Minibinder variants against arsenate reductase

The target is bacterial arsenate reductase (glutaredoxin).

Target sequence: MKVTMYGIPNCDTIKKAKKWLSEQNVEFDFHDYRKQGVDSEMITQFCQALGWENVVNKRGTTFRQLSQEQKDGLNEQSAISLLVEQPAMIKRPILLVDGQYHLGFKADQYAAVFA

Starting minibinder sequence: GPSLEDARDHVDDFMQQLEDAGEASSATEEVMYRALEELPPSAIVRVFQRKENGEISAAQAIAEIERLLRAAQ

All structures and binding effects described here are computed predictions, not measurements.

The first candidate carries R8K, which likely favors complex formation relative to the starting design. In the binder's first helix, Arg8 only grazes target Thr61 and Gln65, and Lys8 does the same. The positive charge stays on a less bulky side chain, but the contacts do not explain the gain. This candidate becomes the current lead.

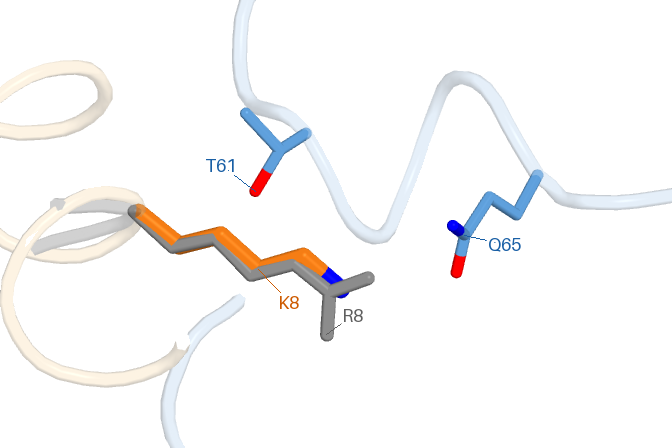
R8K near target Thr61 and Gln65, with the old side chain in gray, the new one in orange and target residues in blue. Each close-up shows one of several predicted models, with close polar atoms joined by dashes; the text goes by what most predictions agree on, which may be fewer bonds.

For E5Y, the binding outlook is likely negative. Glu5, also in the first helix, rests against target Arg34 and forms a salt bridge with it. Tyrosine still lies against the arginine and hydrogen bonds to it, but has no charge, which suggests that the ion pair is what matters. The current lead keeps Glu5.

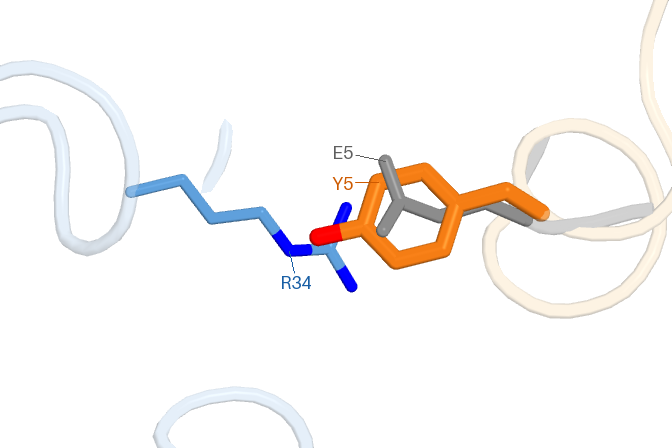
E5Y beside target Arg34.

E37D is probably a neutral change. Neither glutamate nor the shorter aspartate makes a lasting contact with the target from this spot in the binder's second helix, and the charge is the same. The edit is not carried forward.

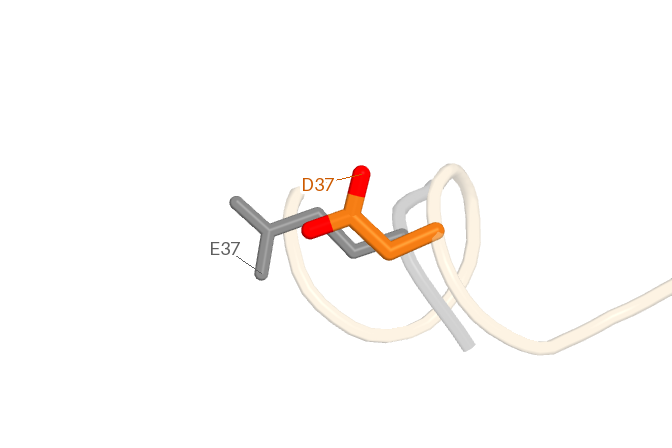
E37D, with no target residue near enough to draw.

Incorporating Y33E is expected to leave affinity about the same. Binder Tyr33, in the second helix, lies against target Thr61 and Arg64 and hydrogen bonds to the backbone of Arg59. Glutamate trades these contacts for a salt bridge to Arg64, while binder Glu30 loses its own bridge to that arginine. New contacts elsewhere, including a hydrogen bond from binder Lys8 to target Gln65, may help balance the losses. Tyr33 stays.

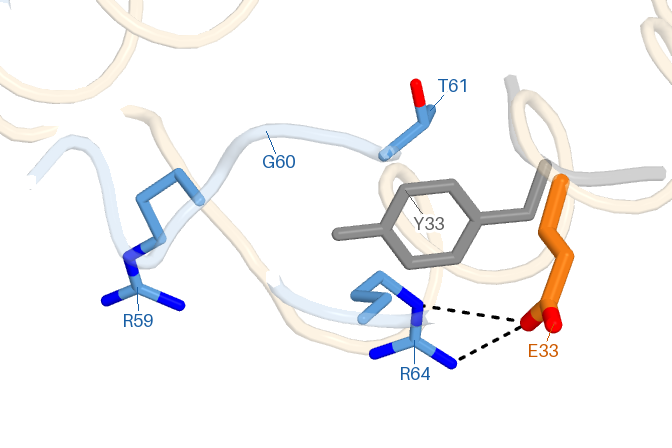
Y33E with target Arg59, Gly60, Thr61 and Arg64.

With E5A, the binder likely ranks below the current lead. Alanine is small and uncharged, and gives up both the packing and the salt bridge with target Arg34. Taken with E5Y, this points to a need for negative charge at binder position 5, and Glu5 is retained.

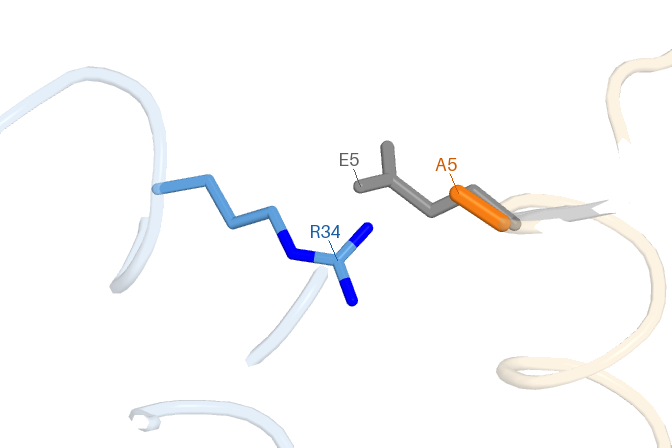
E5A beside target Arg34.

The predicted verdict on D9W is a severely impaired binder. Asp9, in the first helix, forms a salt bridge with target Arg34 and a backbone hydrogen bond to target Arg92. Tryptophan loses both and spreads across target Ile8, Arg34, Pro87, Ala88 and Arg92. Binder Asp6 picks up a bridge to Arg34, but binder Asp13 loses its bond to the backbone of target Thr13. The added surface seems a poor substitute for the polar contacts, and the edit is dropped.

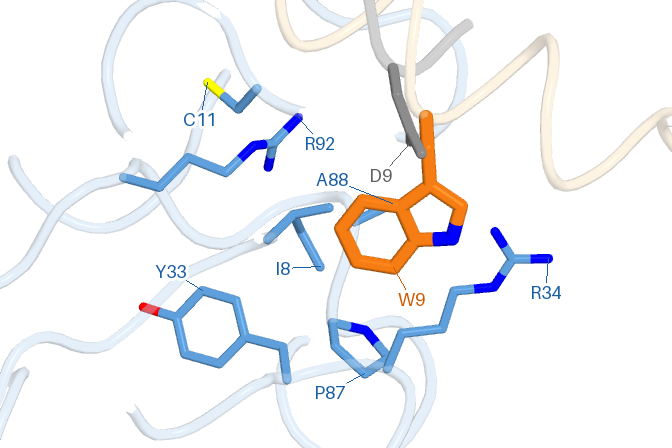
D9W among target Ile8, Cys11, Tyr33, Arg34, Pro87, Ala88 and Arg92.

D9I likely disfavors complex formation. Isoleucine settles against target Asn10 and Cys11 in place of the aspartate's links to Arg34 and Arg92, and binder Glu5 also loses its hold on Arg34. Since isoleucine is much smaller than tryptophan, bulk alone is unlikely to explain the trouble at this position. Asp9 stays.

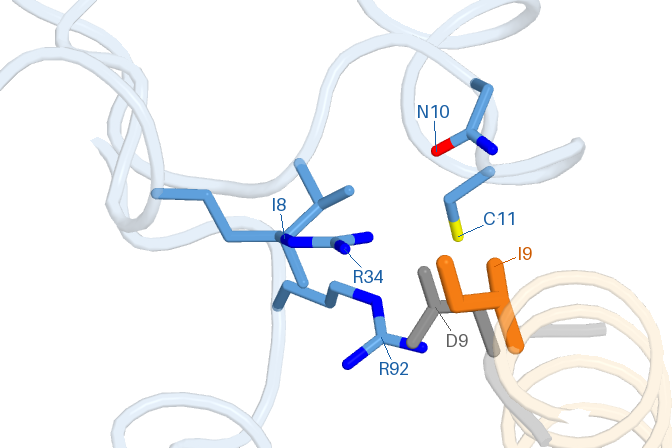
D9I with target Ile8, Asn10, Cys11, Arg34 and Arg92.

The binding outlook for D20E is likely neutral. Asp20, late in the first helix, has a backbone hydrogen bond to target Lys106, whereas Glu20 only brushes target Gly104, Phe105 and Lys106. That bond appears to contribute little, and the current lead is unchanged.

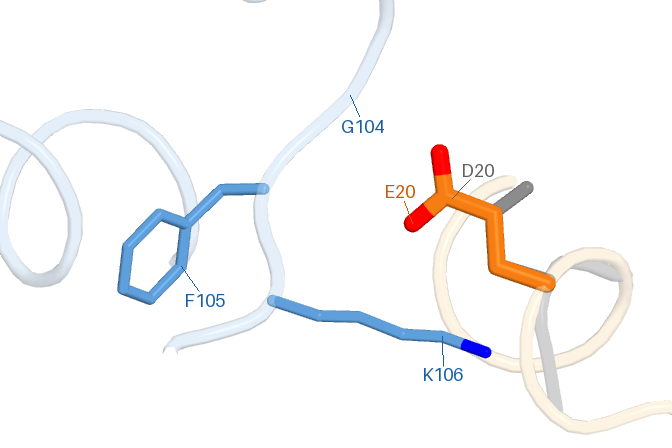
D20E near target Gly104, Phe105 and Lys106.

D9M probably makes a far worse binder. The flexible methionine fits against target Ile8, Asn10 and Cys11 and preserves the backbone hydrogen bond to Arg92. However, the salt bridge from position 9 to target Arg34 is gone, as is the bond from binder Asp13 to the backbone of target Thr13. Every replacement so far removes the carboxylate, making that the likeliest shared cause. The edit is set aside.

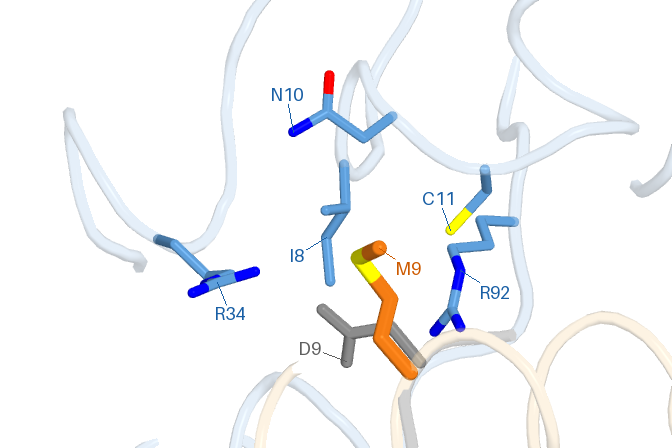
D9M with target Ile8, Asn10, Cys11, Arg34 and Arg92.

Incorporating L36I is predicted to boost affinity. Leu36, in the second helix, sits against target Thr61, while isoleucine, which branches closer to the backbone, hardly reaches it. Binder Lys8, meanwhile, now lies against Thr61 and hydrogen bonds to target Thr62 and Gln65. The benefit may therefore be indirect, with the new shape letting the lysine settle onto this target helix. The current lead now carries R8K and L36I.

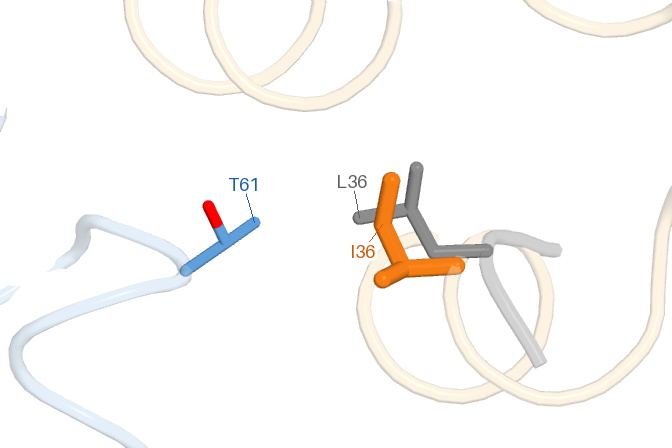
L36I beside target Thr61.

With D20M, the binder likely ranks alongside the current lead. Methionine keeps the backbone hydrogen bond to target Lys106 and adds packing against Gly104 and Lys106. Elsewhere, binder Asp12 gains a backbone hydrogen bond to target Asn57, and binder Lys8 loses its bond to target Thr62. Position 20 seems not to need its charge, but the exchange brings no net gain and is not kept.

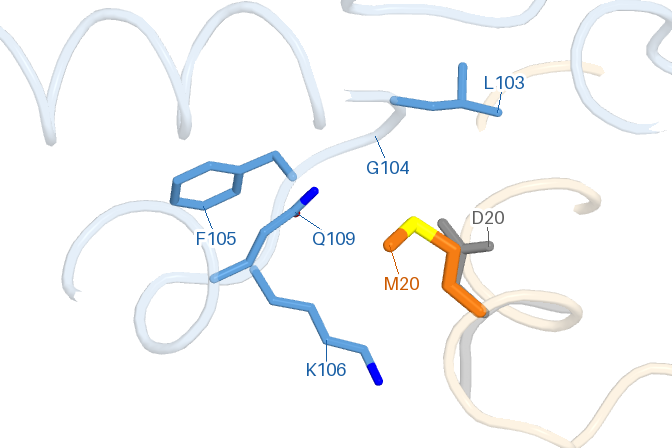
D20M with target Leu103, Gly104, Phe105, Lys106 and Gln109.

For Q16Y, the computed verdict is an impaired binder. Gln16, in the first helix, leans on target Lys91 and hydrogen bonds to the backbone of Arg92. Tyrosine contacts target Lys91 and Gly104 but loses that bond. A rigid ring may suit this loop less well than a slim, flexible amide, and Gln16 remains.

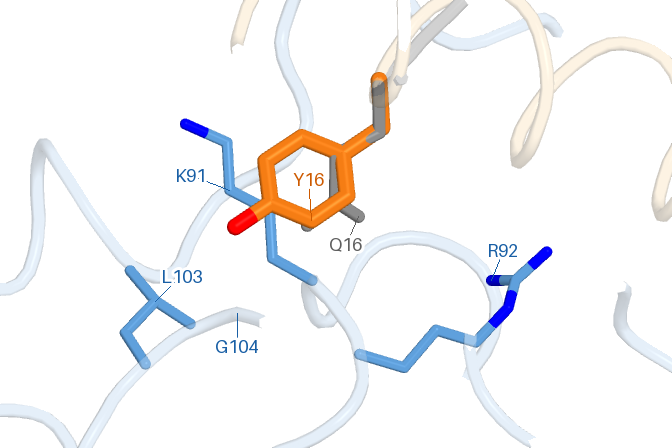
Q16Y with target Lys91, Arg92, Leu103 and Gly104.

K8L likely works against complex formation. Leucine still rests on target Thr61, but its side chain cannot make the lysine's hydrogen bonds to Thr62 and Gln65. Binder Asp12 exchanges a bond to target Thr61 for bonds to Thr62 and Asn57, while binder Val11 loses contact with Thr61 and binder Glu19 loses a salt bridge to target Arg59. Nonpolar contact alone seems insufficient here, and Lys8 stays.

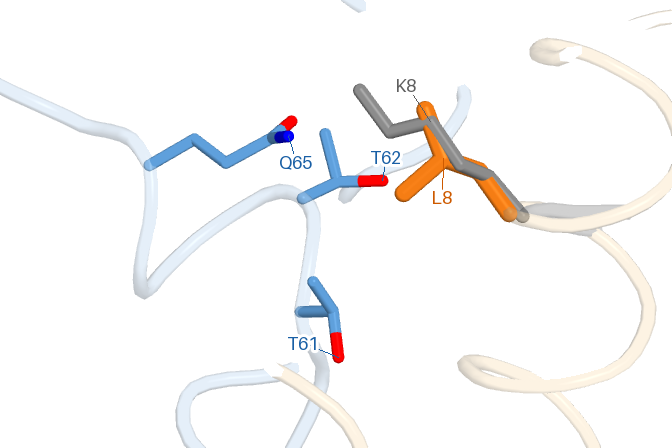
K8L with target Thr61, Thr62 and Gln65.

D20E, now made on the lead that carries L36I, has a likely neutral binding outlook. This time glutamate keeps the aspartate's backbone hydrogen bond to target Lys106. The result is similar with or without that bond, which fits a tolerant position. Asp20 is retained.

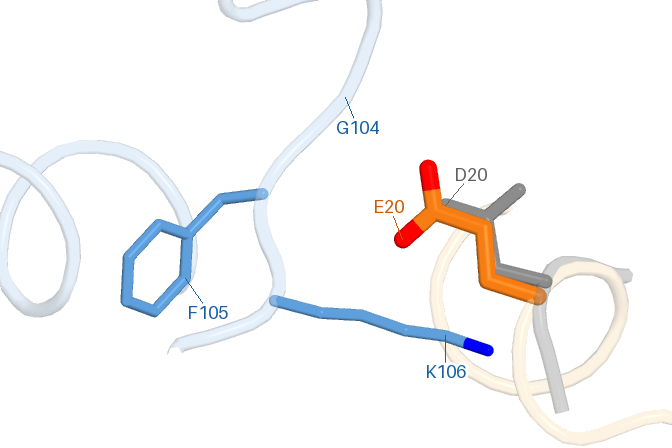
D20E beside target Gly104, Phe105 and Lys106.

E29D probably makes a better binder. In the second helix, Glu29 both lies along target Arg59 and forms a salt bridge with it, and the shorter aspartate keeps just the bridge. Binder Lys8 gains packing against target Thr62, and binder Ile36 against Thr61. In exchange, binder Gln16 loses its contacts with target Lys91 and Arg92, and binder Glu19 its bridge to Lys91. The shorter acid may let the binder sit closer to the target helix bearing Thr61. E29D joins R8K and L36I in the current lead.

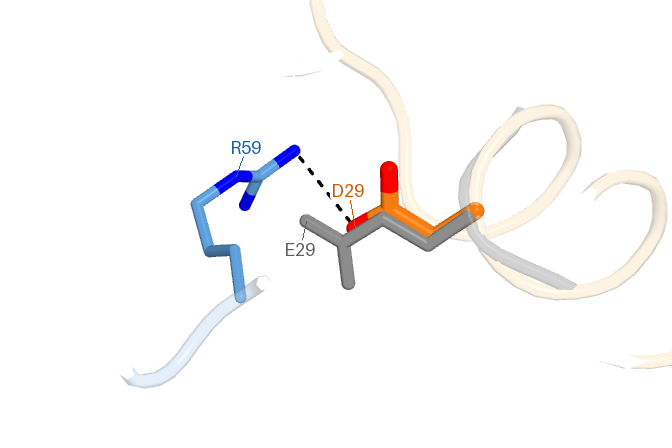
E29D beside target Arg59.

Incorporating K8S is expected to reduce affinity. Lys8 now lies across target Thr61 and Thr62 and hydrogen bonds to Thr62 and Gln65. Serine only skims Thr61, and binder Ile36 also loses its packing there. Although polar, serine appears too short to reach the lysine's partners, and the edit is dropped.

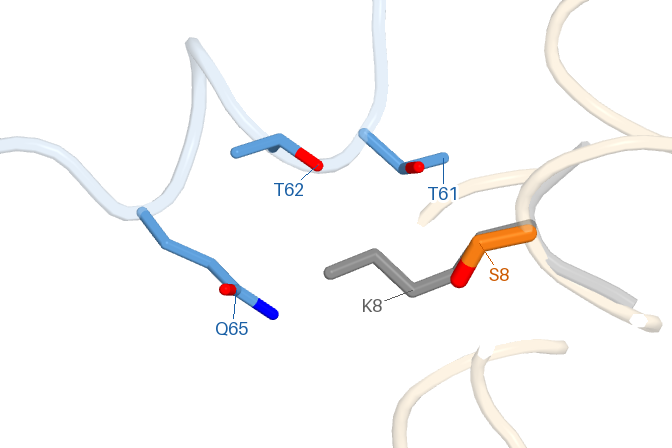
K8S with target Thr61, Thr62 and Gln65.

With K8E, the candidate likely ranks below the current lead. Glutamate makes only glancing contact with target Thr61 and Gln65, the lysine's hydrogen bonds disappear, and binder Ile36 again loosens from Thr61. This uncharged polar patch seems to prefer a long hydrogen bond donor to a carboxylate. Lys8 is kept.

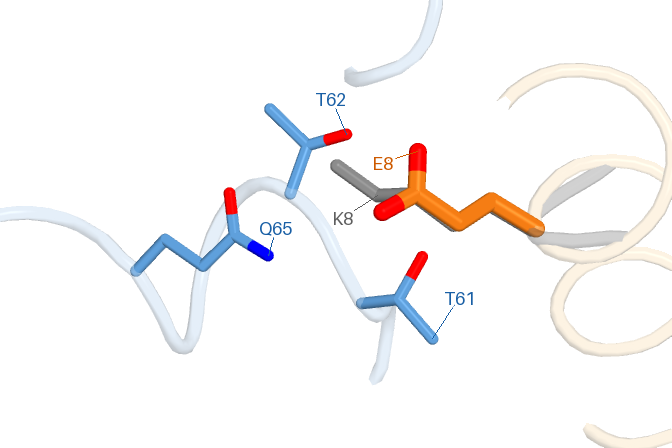
K8E with target Thr61, Thr62 and Gln65.

The modelled verdict on D13I is a greatly impaired binder. Binder Asp13, in the first helix, sits against target Cys11 and hydrogen bonds to the backbone of target Asp12 and Thr13 and to the Thr13 side chain. Isoleucine touches target Cys11, Thr13 and Ile14 but makes none of those bonds, and binder Lys8 loses its hold on target Thr62. Backbone amides at the start of a helix are good partners for a carboxylate. Losing them probably outweighs both the relief of repulsion from target Asp12 and the return of binder Gln16's contacts. Asp13 stays.

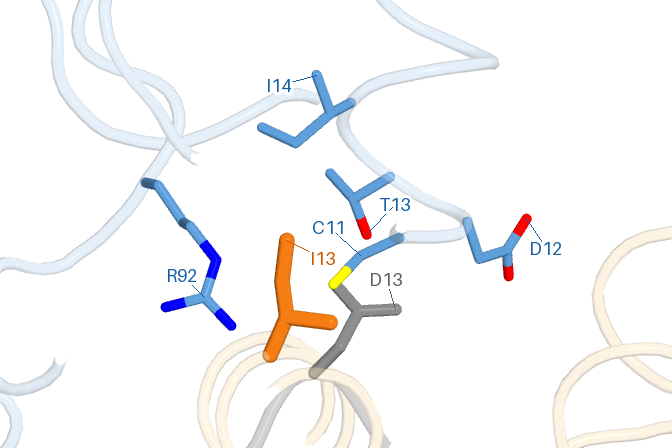
D13I with target Cys11, Asp12, Thr13, Ile14 and Arg92.

D9W, repeated on the current lead, likely disfavors complex formation strongly. Tryptophan covers target Ile8, Tyr33, Arg34, Pro87 and Ala88 at the expense of the aspartate's bridge to Arg34 and backbone bond to Arg92. Binder Glu5 also lets go of Arg34, and a new bridge from binder Asp6 apparently cannot compensate. The edit is not kept.

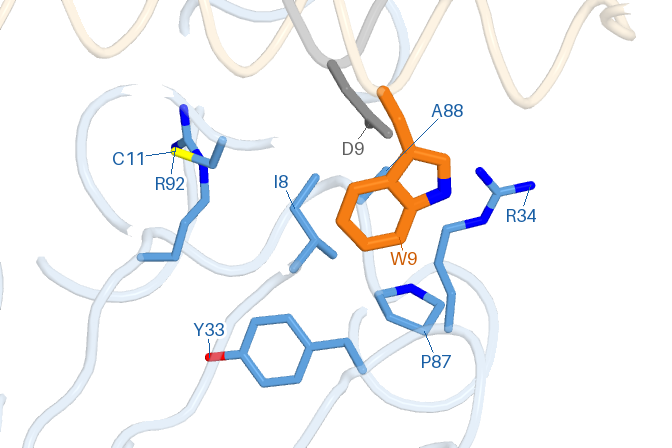
D9W among target Ile8, Cys11, Tyr33, Arg34, Pro87, Ala88 and Arg92.

The best design overall combines R8K, L36I and E29D. It is predicted to bind far better than the starting design, and its interface is modelled with confidence.

Final sequence: GPSLEDAKDHVDDFMQQLEDAGEASSATDEVMYRAIEELPPSAIVRVFQRKENGEISAAQAIAEIERLLRAAQ

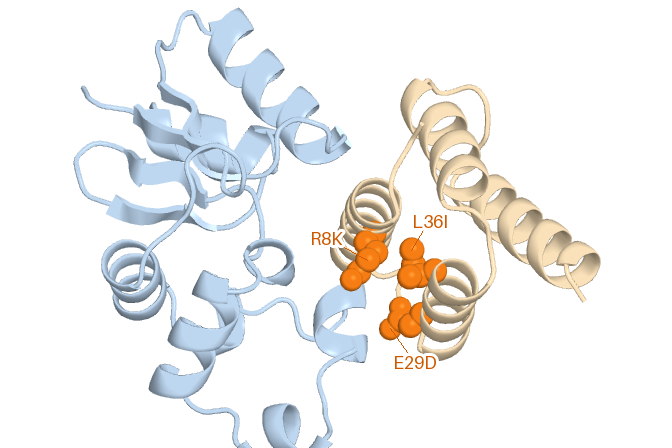
The final complex, with the target in pale blue, the binder in pale orange and the side chains that differ from the start as orange spheres.

Against this target, the predictions favor well-placed acids along the binder's first helix: Glu5 and Asp9 to pair with target Arg34, and Asp13 to accept hydrogen bonds at target Asp12 and Thr13. Facing target Thr61, Thr62 and Gln65, they favor lysine at binder position 8 over arginine, leucine, serine or glutamate, and isoleucine over leucine at position 36. Binder Val11, Asp12 and Tyr33 also gather around Thr61, though Val11 and Asp12 are untested. In the second helix, the shorter Asp29 is the preferred partner for target Arg59.

Binder positions 20, 33 and 37 tolerate the edits tried without predicted benefit. The predictions argue against an uncharged residue at position 5 and a tyrosine at position 16, and most strongly against hydrophobic side chains at positions 9 and 13, where extra packing does not appear to repay the lost salt bridge or hydrogen bonds.